Biochemist: The target is the bacterial flagellar secretion chaperone FliS: MVKTVYNYLENQVKNADPLDLVIMLYGKAIACLKISKNTIEAGLNTPEDVKKKAENLSKATEIIAYLQGSLNFEKGGEIAKNLNEVYQTLLNELLVANSRNDVQKIADSIEVLEKLKKTWEELKCQDQT

The starting antibody Fv, numbered sequentially along each chain, is: VH: EVQLQQSGAELVKPGASVKLSCTASGFTFTDYYMHWVKQRPEQGLEWIGRINPGDGDTRYDPKFQGKATITADTSSNSAYLQVSSLTSEDTAVYYCARGKSLPFIMDYWGQGTSVTVSS VL: DIQMTQTTSSLSASLGDRVTISCRASQDLIVFLNWYQQKPDGTVKLLIYYIEKLYSGVPSRFSGSGSGTDYSLTISNLEQEDVATYFCQQSLGPPWTFGGGTKLEIK

Computed backbone of the complex, before any changes:
Amino acid sequence: MVKTVYNYLENQVKNADPLDLVIMLYGKAIACLKISKNTIEAGLNTPEDVKKKAENLSKATEIIAYLQGSLNFEKGGEIAKNLNEVYQTLLNELLVANSRNDVQKIADSIEVLEKLKKTWEELKCQDQT
Amino acid sequence: EVQLQQSGAELVKPGASVKLSCTASGFTFTDYYMHWVKQRPEQGLEWIGRINPGDGDTRYDPKFQGKATITADTSSNSAYLQVSSLTSEDTAVYYCARGKSLPFIMDYWGQGTSVTVSS
Amino acid sequence: DIQMTQTTSSLSASLGDRVTISCRASQDLIVFLNWYQQKPDGTVKLLIYYIEKLYSGVPSRFSGSGSGTDYSLTISNLEQEDVATYFCQQSLGPPWTFGGGTKLEIK
């Protein structure tokens, strides 16, 4: 089972980009969400603030949608189905977060992405040794 | 203060239906999923399903599809579980629990409602 | 359905002990493993989510670990209030499922 998850992630990287690229895309999505969260927390005082918040949320959702679209359901089986639901949940939560300026929904999205990113980094480190 | 207050114990006959309630306070009811969990005596927990009170969307464990019905009433901040065609296997404590869609948890639980199916 | 197994149904330990409760899943949960505490009066509380993250207000003597299919809950420095049944639960895929529980008693 652990080997099956690793094999699936390795195949996803081969079809689109290396595992390092997946980890980097997570990092970029997280960074964008943090910018949007911080901009909301600062008060959205100008039209430029609203634009900054919306553009960074949009970029994060584009990255998450890309990761979702890169899933290989034939090779990934249940793992791909489960990850697809996680990514769909993130997209739905971030859509609501953008419309409501919901800082907590952004924070919850960052938390799961950071935990997943750490898991992928641990798998990469195991592979290198 | 987050609270989930469940309705009182039920003694019901086989073949009947029962409708259990769970009333929420201390949070915005439509912002959270409401889950229902069954615990038979001396046994583990079984997830029945959940409802999004904001849009009425439900999801069930297939084992409970057609057996259990989850509803919500936003005017009373209440979720409901109806269990139909009761048998002795439905004798259990039923919990409601609040959950977010992230991080996929049930962070506050009601006190439980005991249902006894007896002839 | 993802099957969750807690092979130890009950444990006895002394106050101050370090206790470890095991949980096994039928498939890799990635990060989506939670722990719940059910007190003898029936009160249920979330302890840990994402394998190791403490929920707000949970004492730091609780910790979680694991990866793949094998997970553990550890209670360091056992206290009287920790008398309870502990359940692991997966939230990776519906239907969400629980382990059978491990009842902890103090001798």

Structural biologist: All structures and outcomes here are computed predictions, untested by experiment.

Biochemist: What does heavy-chain K100R do?

Structural biologist: Its predicted effect is positive, and it becomes the working design. In CDR-H3, arginine keeps lysine's salt bridge to target D108 and adds packing against target Q104, probably through its longer reach.

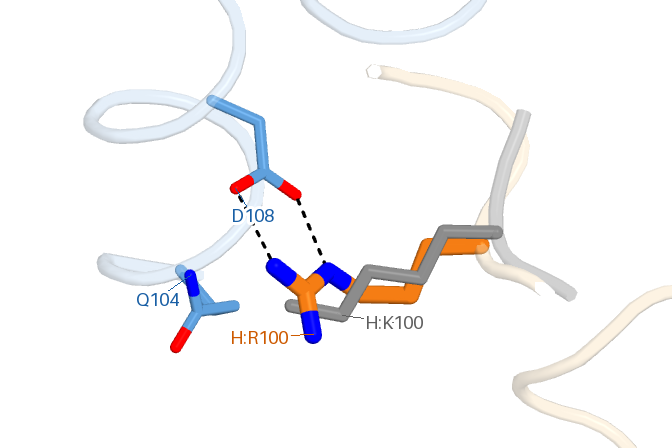
Heavy-chain K100R beside target Q104 and D108, with the old side chain gray, the new one orange and target residues blue. Here and below, any dashes link polar atoms that lie close in one sampled model; the text goes by what most predictions agree on, which may be fewer bonds.

Biochemist: What about heavy-chain L102A with light-chain I30P/E52K?

Structural biologist: The calculation strongly disfavors this variant. In the working design, heavy-chain L102 rests against target T89, L90 and V112, light-chain I30 meets target W120, and light-chain E52 pairs with target K115. The variant cannot be placed reliably, so its contacts are unknown. Lost packing and charge repulsion are plausible causes, but no single mutation can be blamed.

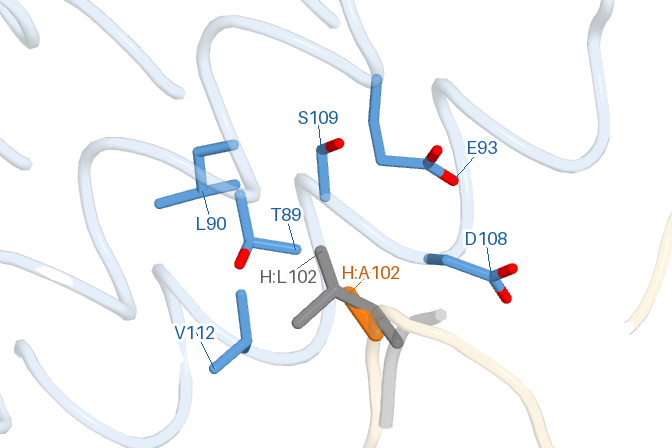
Heavy-chain L102A superimposed on the earlier pose, near target T89, L90 and V112.

Biochemist: And light-chain L92F?

Structural biologist: It is predicted to be beneficial and is carried forward. Leucine at this CDR-L3 position contacts only target N82, whereas phenylalanine also reaches I79, L83 and V86. Covering that hydrophobic helix surface seems to outweigh losses elsewhere, including the salt bridge from light-chain K53 to target E111.

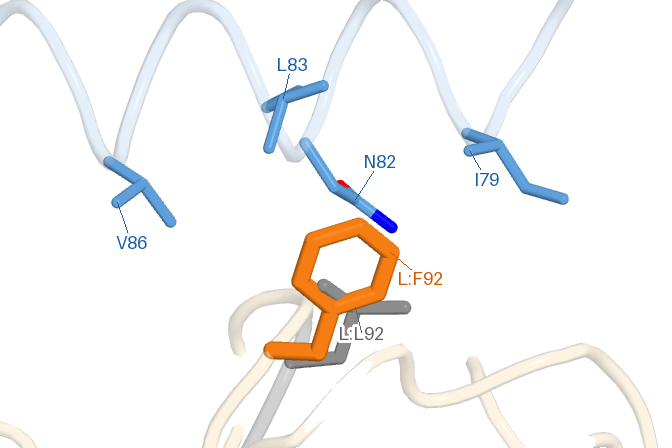
Light-chain L92F with target I79, N82, L83 and V86.

Biochemist: How does heavy-chain P103T with light-chain Y50F/G93D fare?

Structural biologist: The predicted effect is strongly negative, so the working design stands. Heavy-chain P103 packs against target T89, while threonine only grazes target D108 and E111. Light-chain F50 retains tyrosine's packing. Light-chain D93 gains a salt bridge to target K81 but lies near the like-charged target E78. That repulsion or a loosened CDR-H3 could be responsible, though the mutations are not separated.

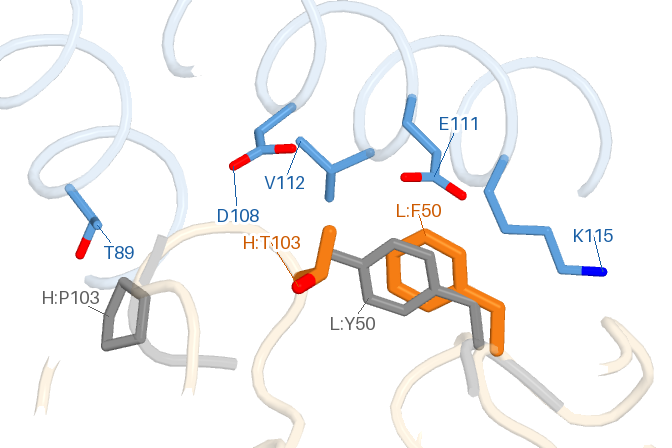
Light-chain Y50F and heavy-chain P103T with target T89, D108, E111, V112 and K115.

Biochemist: What happens with light-chain D28I/I30L/Y50D?

Structural biologist: It is predicted to be deleterious and is dropped. In CDR-L1, I28 adds contact with target I79, and L30 with target L116 and T119. In CDR-L2, however, D50 gives up tyrosine's packing on target E111 and V112. It forms a salt bridge to target K115 but puts a negative charge beside E111, which may cost more than the variant gains.

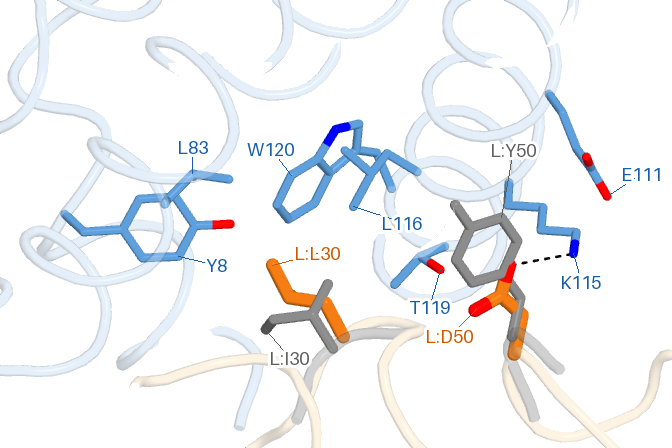
Light-chain I30L/Y50D with target E111, K115, L116, T119 and W120.

Biochemist: And light-chain I30L alone?

Structural biologist: That is predicted to be neutral and is not adopted. Leucine keeps the contact with target W120 and adds L116, to no evident benefit. This suggests that the previous variant's penalty involves its other mutations.

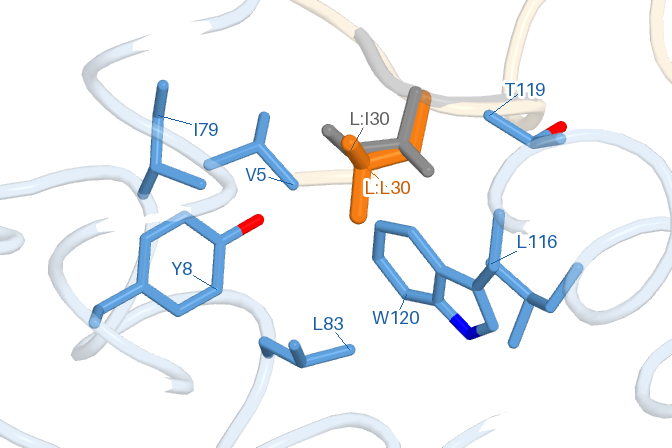
Light-chain I30L near target L83, L116 and W120.

Biochemist: What about light-chain I30L/E52D/P94S?

Structural biologist: The calculation favors it, and all three mutations enter the working design. Light-chain L30 touches target L83 and L116 as well as W120, and light-chain D52 preserves the salt bridge to target K115. In CDR-L3, P94 only brushes target N82, and serine makes no lasting contact. Light-chain K53 also regains its salt bridge to target E111. Which mutation matters is unclear from these contacts.

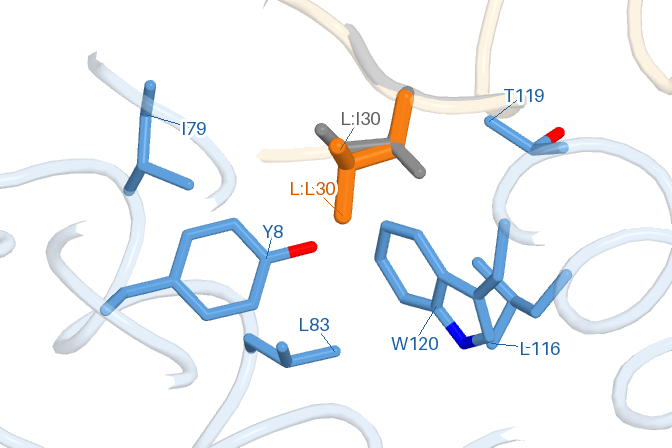
Light-chain I30L within the triple variant, near target L83, L116 and W120.

Biochemist: What does the reversal, light-chain L30I, show?

Structural biologist: The predicted effect is neutral, so leucine stays. Isoleucine holds on to target W120 but loses L83 and L116. Those extra contacts appear dispensable, which points to light-chain E52D, P94S or both as the source of the preceding gain.

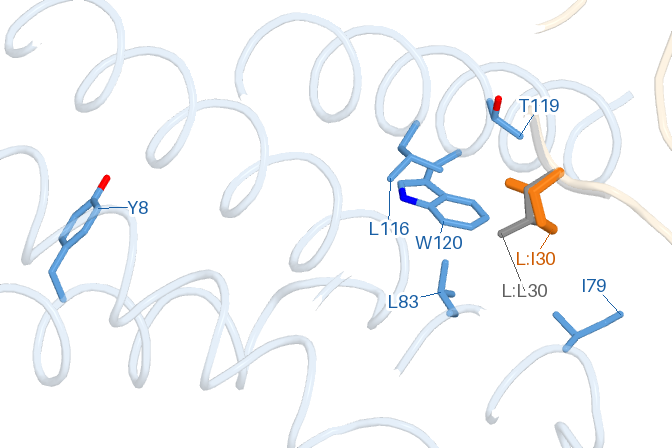
Light-chain L30I near target L83, L116 and W120.

Biochemist: How about heavy-chain L102E with light-chain V31D/F92T?

Structural biologist: This variant is predicted to be highly deleterious and is discarded. It replaces heavy-chain L102 against target T89, L90 and V112, light-chain V31 against target K115 and L116, and light-chain F92 against the patch around target L83. No dependable pose emerges. Two acids and a small polar side chain presumably suit this hydrophobic, acid-bordered surface poorly, though their individual costs are unknown.

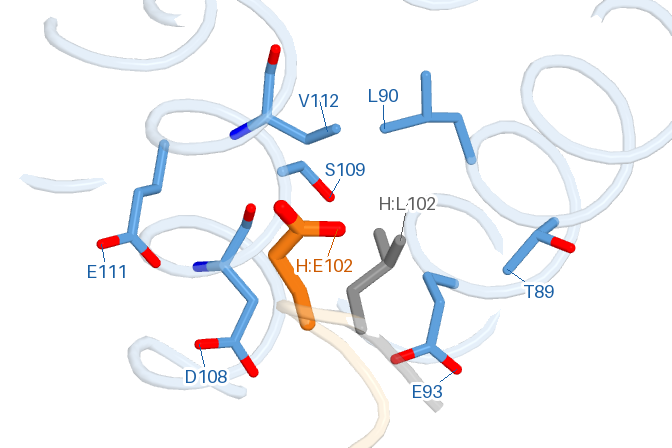
Heavy-chain L102E superimposed on the earlier pose, near target L90, E93, D108 and V112.

Biochemist: And heavy-chain S101T?

Structural biologist: The calculation is indifferent, and serine remains. Either side chain at this CDR-H3 position lies against target E93, so the added methyl group appears to offer little.

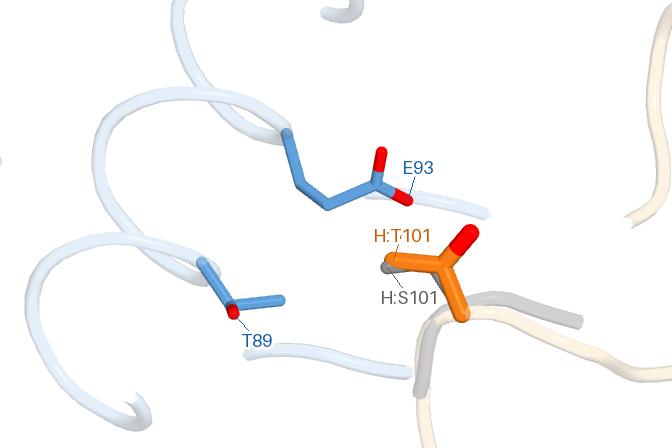
Heavy-chain S101T with target T89 and E93.

Biochemist: What does light-chain F32L do?

Structural biologist: Its predicted effect is negative, so phenylalanine is kept. The CDR-L1 ring spans target V86 and V112, while leucine hardly reaches V86. Heavy-chain L102 also loses contact with target V112. The smaller side chain probably leaves the middle of the interface underfilled.

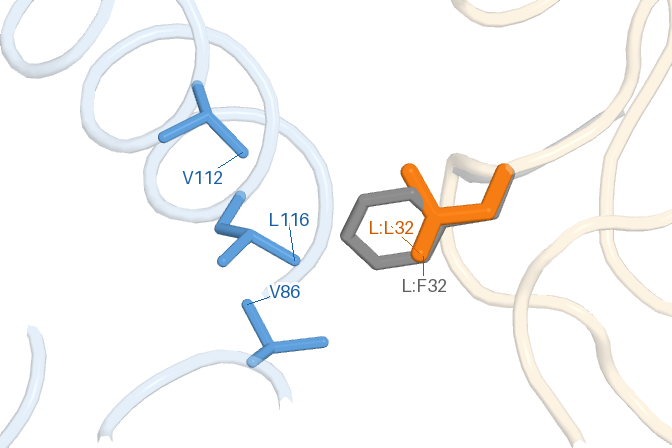
Light-chain F32L with target V86, V112 and L116.

Biochemist: What about light-chain Y50V?

Structural biologist: It is disfavored by the calculation and set aside. Tyrosine lies across target E111, V112 and K115. Valine retains only K115, and a backbone hydrogen bond to that residue apparently cannot make up for the missing ring.

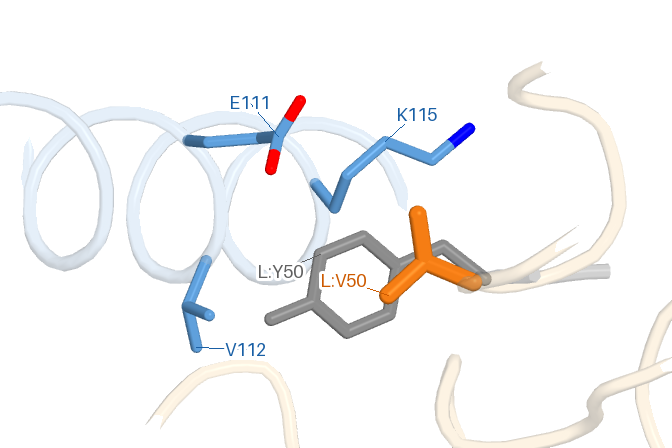
Light-chain Y50V with target E111, V112 and K115.

Biochemist: And light-chain Y50N?

Structural biologist: This is also predicted to be deleterious, and tyrosine stays. Asparagine reduces the same packing to a faint contact with target K115. Since small polar and small nonpolar replacements both lose ground, the ring's breadth is likely what counts.

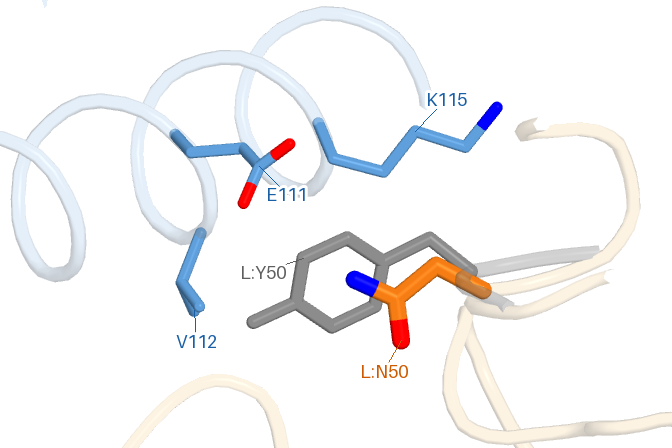
Light-chain Y50N with target E111, V112 and K115.

Biochemist: How does heavy-chain R59E fare?

Structural biologist: It is predicted to be neutral and is not taken up. This CDR-H2 arginine forms a salt bridge with target E85 in the starting design but only skims it in the working design. Glutamate makes no stable contact, so the position seems too peripheral for its charge to matter.

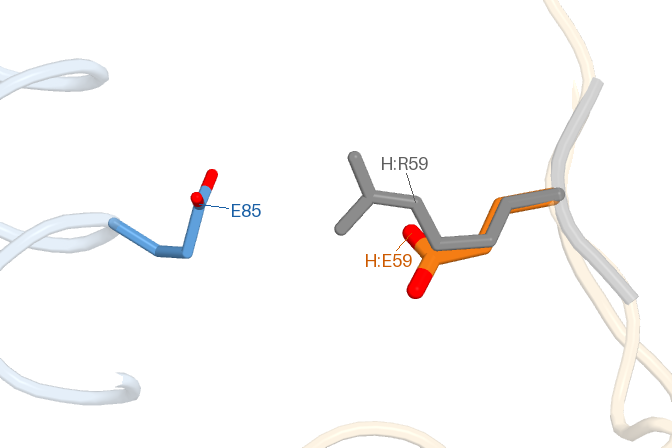
Heavy-chain R59E with target E85.

Biochemist: Which design is best overall?

Structural biologist: The one carrying heavy-chain K100R and light-chain I30L/E52D/L92F/P94S. The calculation strongly favors it over the start and models its interface with confidence. Its sequence is: VH: EVQLQQSGAELVKPGASVKLSCTASGFTFTDYYMHWVKQRPEQGLEWIGRINPGDGDTRYDPKFQGKATITADTSSNSAYLQVSSLTSEDTAVYYCARGRSLPFIMDYWGQGTSVTVSS VL: DIQMTQTTSSLSASLGDRVTISCRASQDLLVFLNWYQQKPDGTVKLLIYYIDKLYSGVPSRFSGSGSGTDYSLTISNLEQEDVATYFCQQSFGSPWTFGGGTKLEIK

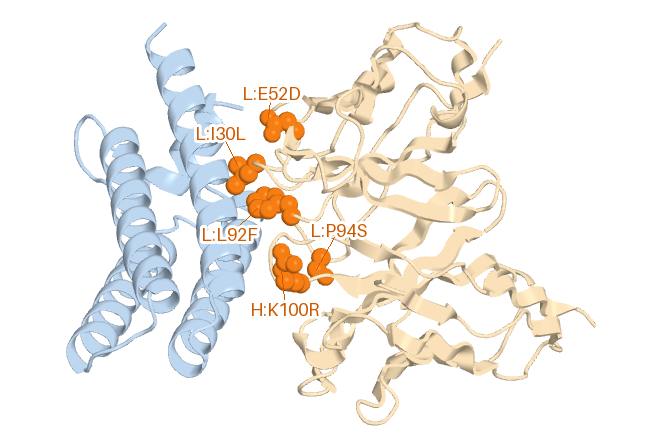
The final complex, with the target pale blue, the binder pale orange and side chains that differ from the start as orange spheres.

Biochemist: So what does FliS want from a binder?

Structural biologist: The predictions favor broad hydrophobic coverage of its helices. The clearest evidence is for light-chain aromatics: F92 on target I79, L83 and V86, F32 across target V86 and V112, and Y50 along target E111, V112 and K115. Heavy-chain L102 and light-chain V31 add aliphatic packing, although neither is changed alone. Light-chain position 30 accepts leucine or isoleucine against target W120.

Around that core, the favored design has complementary charges: heavy-chain R100, preferred over lysine, at target D108, light-chain K53 at target E111, and an acid at light-chain position 52 facing target K115. The predictions argue against shrinking the aromatics and, less certainly because those mutations come in groups, against placing acids on the hydrophobic patch or beside target E78 and E111.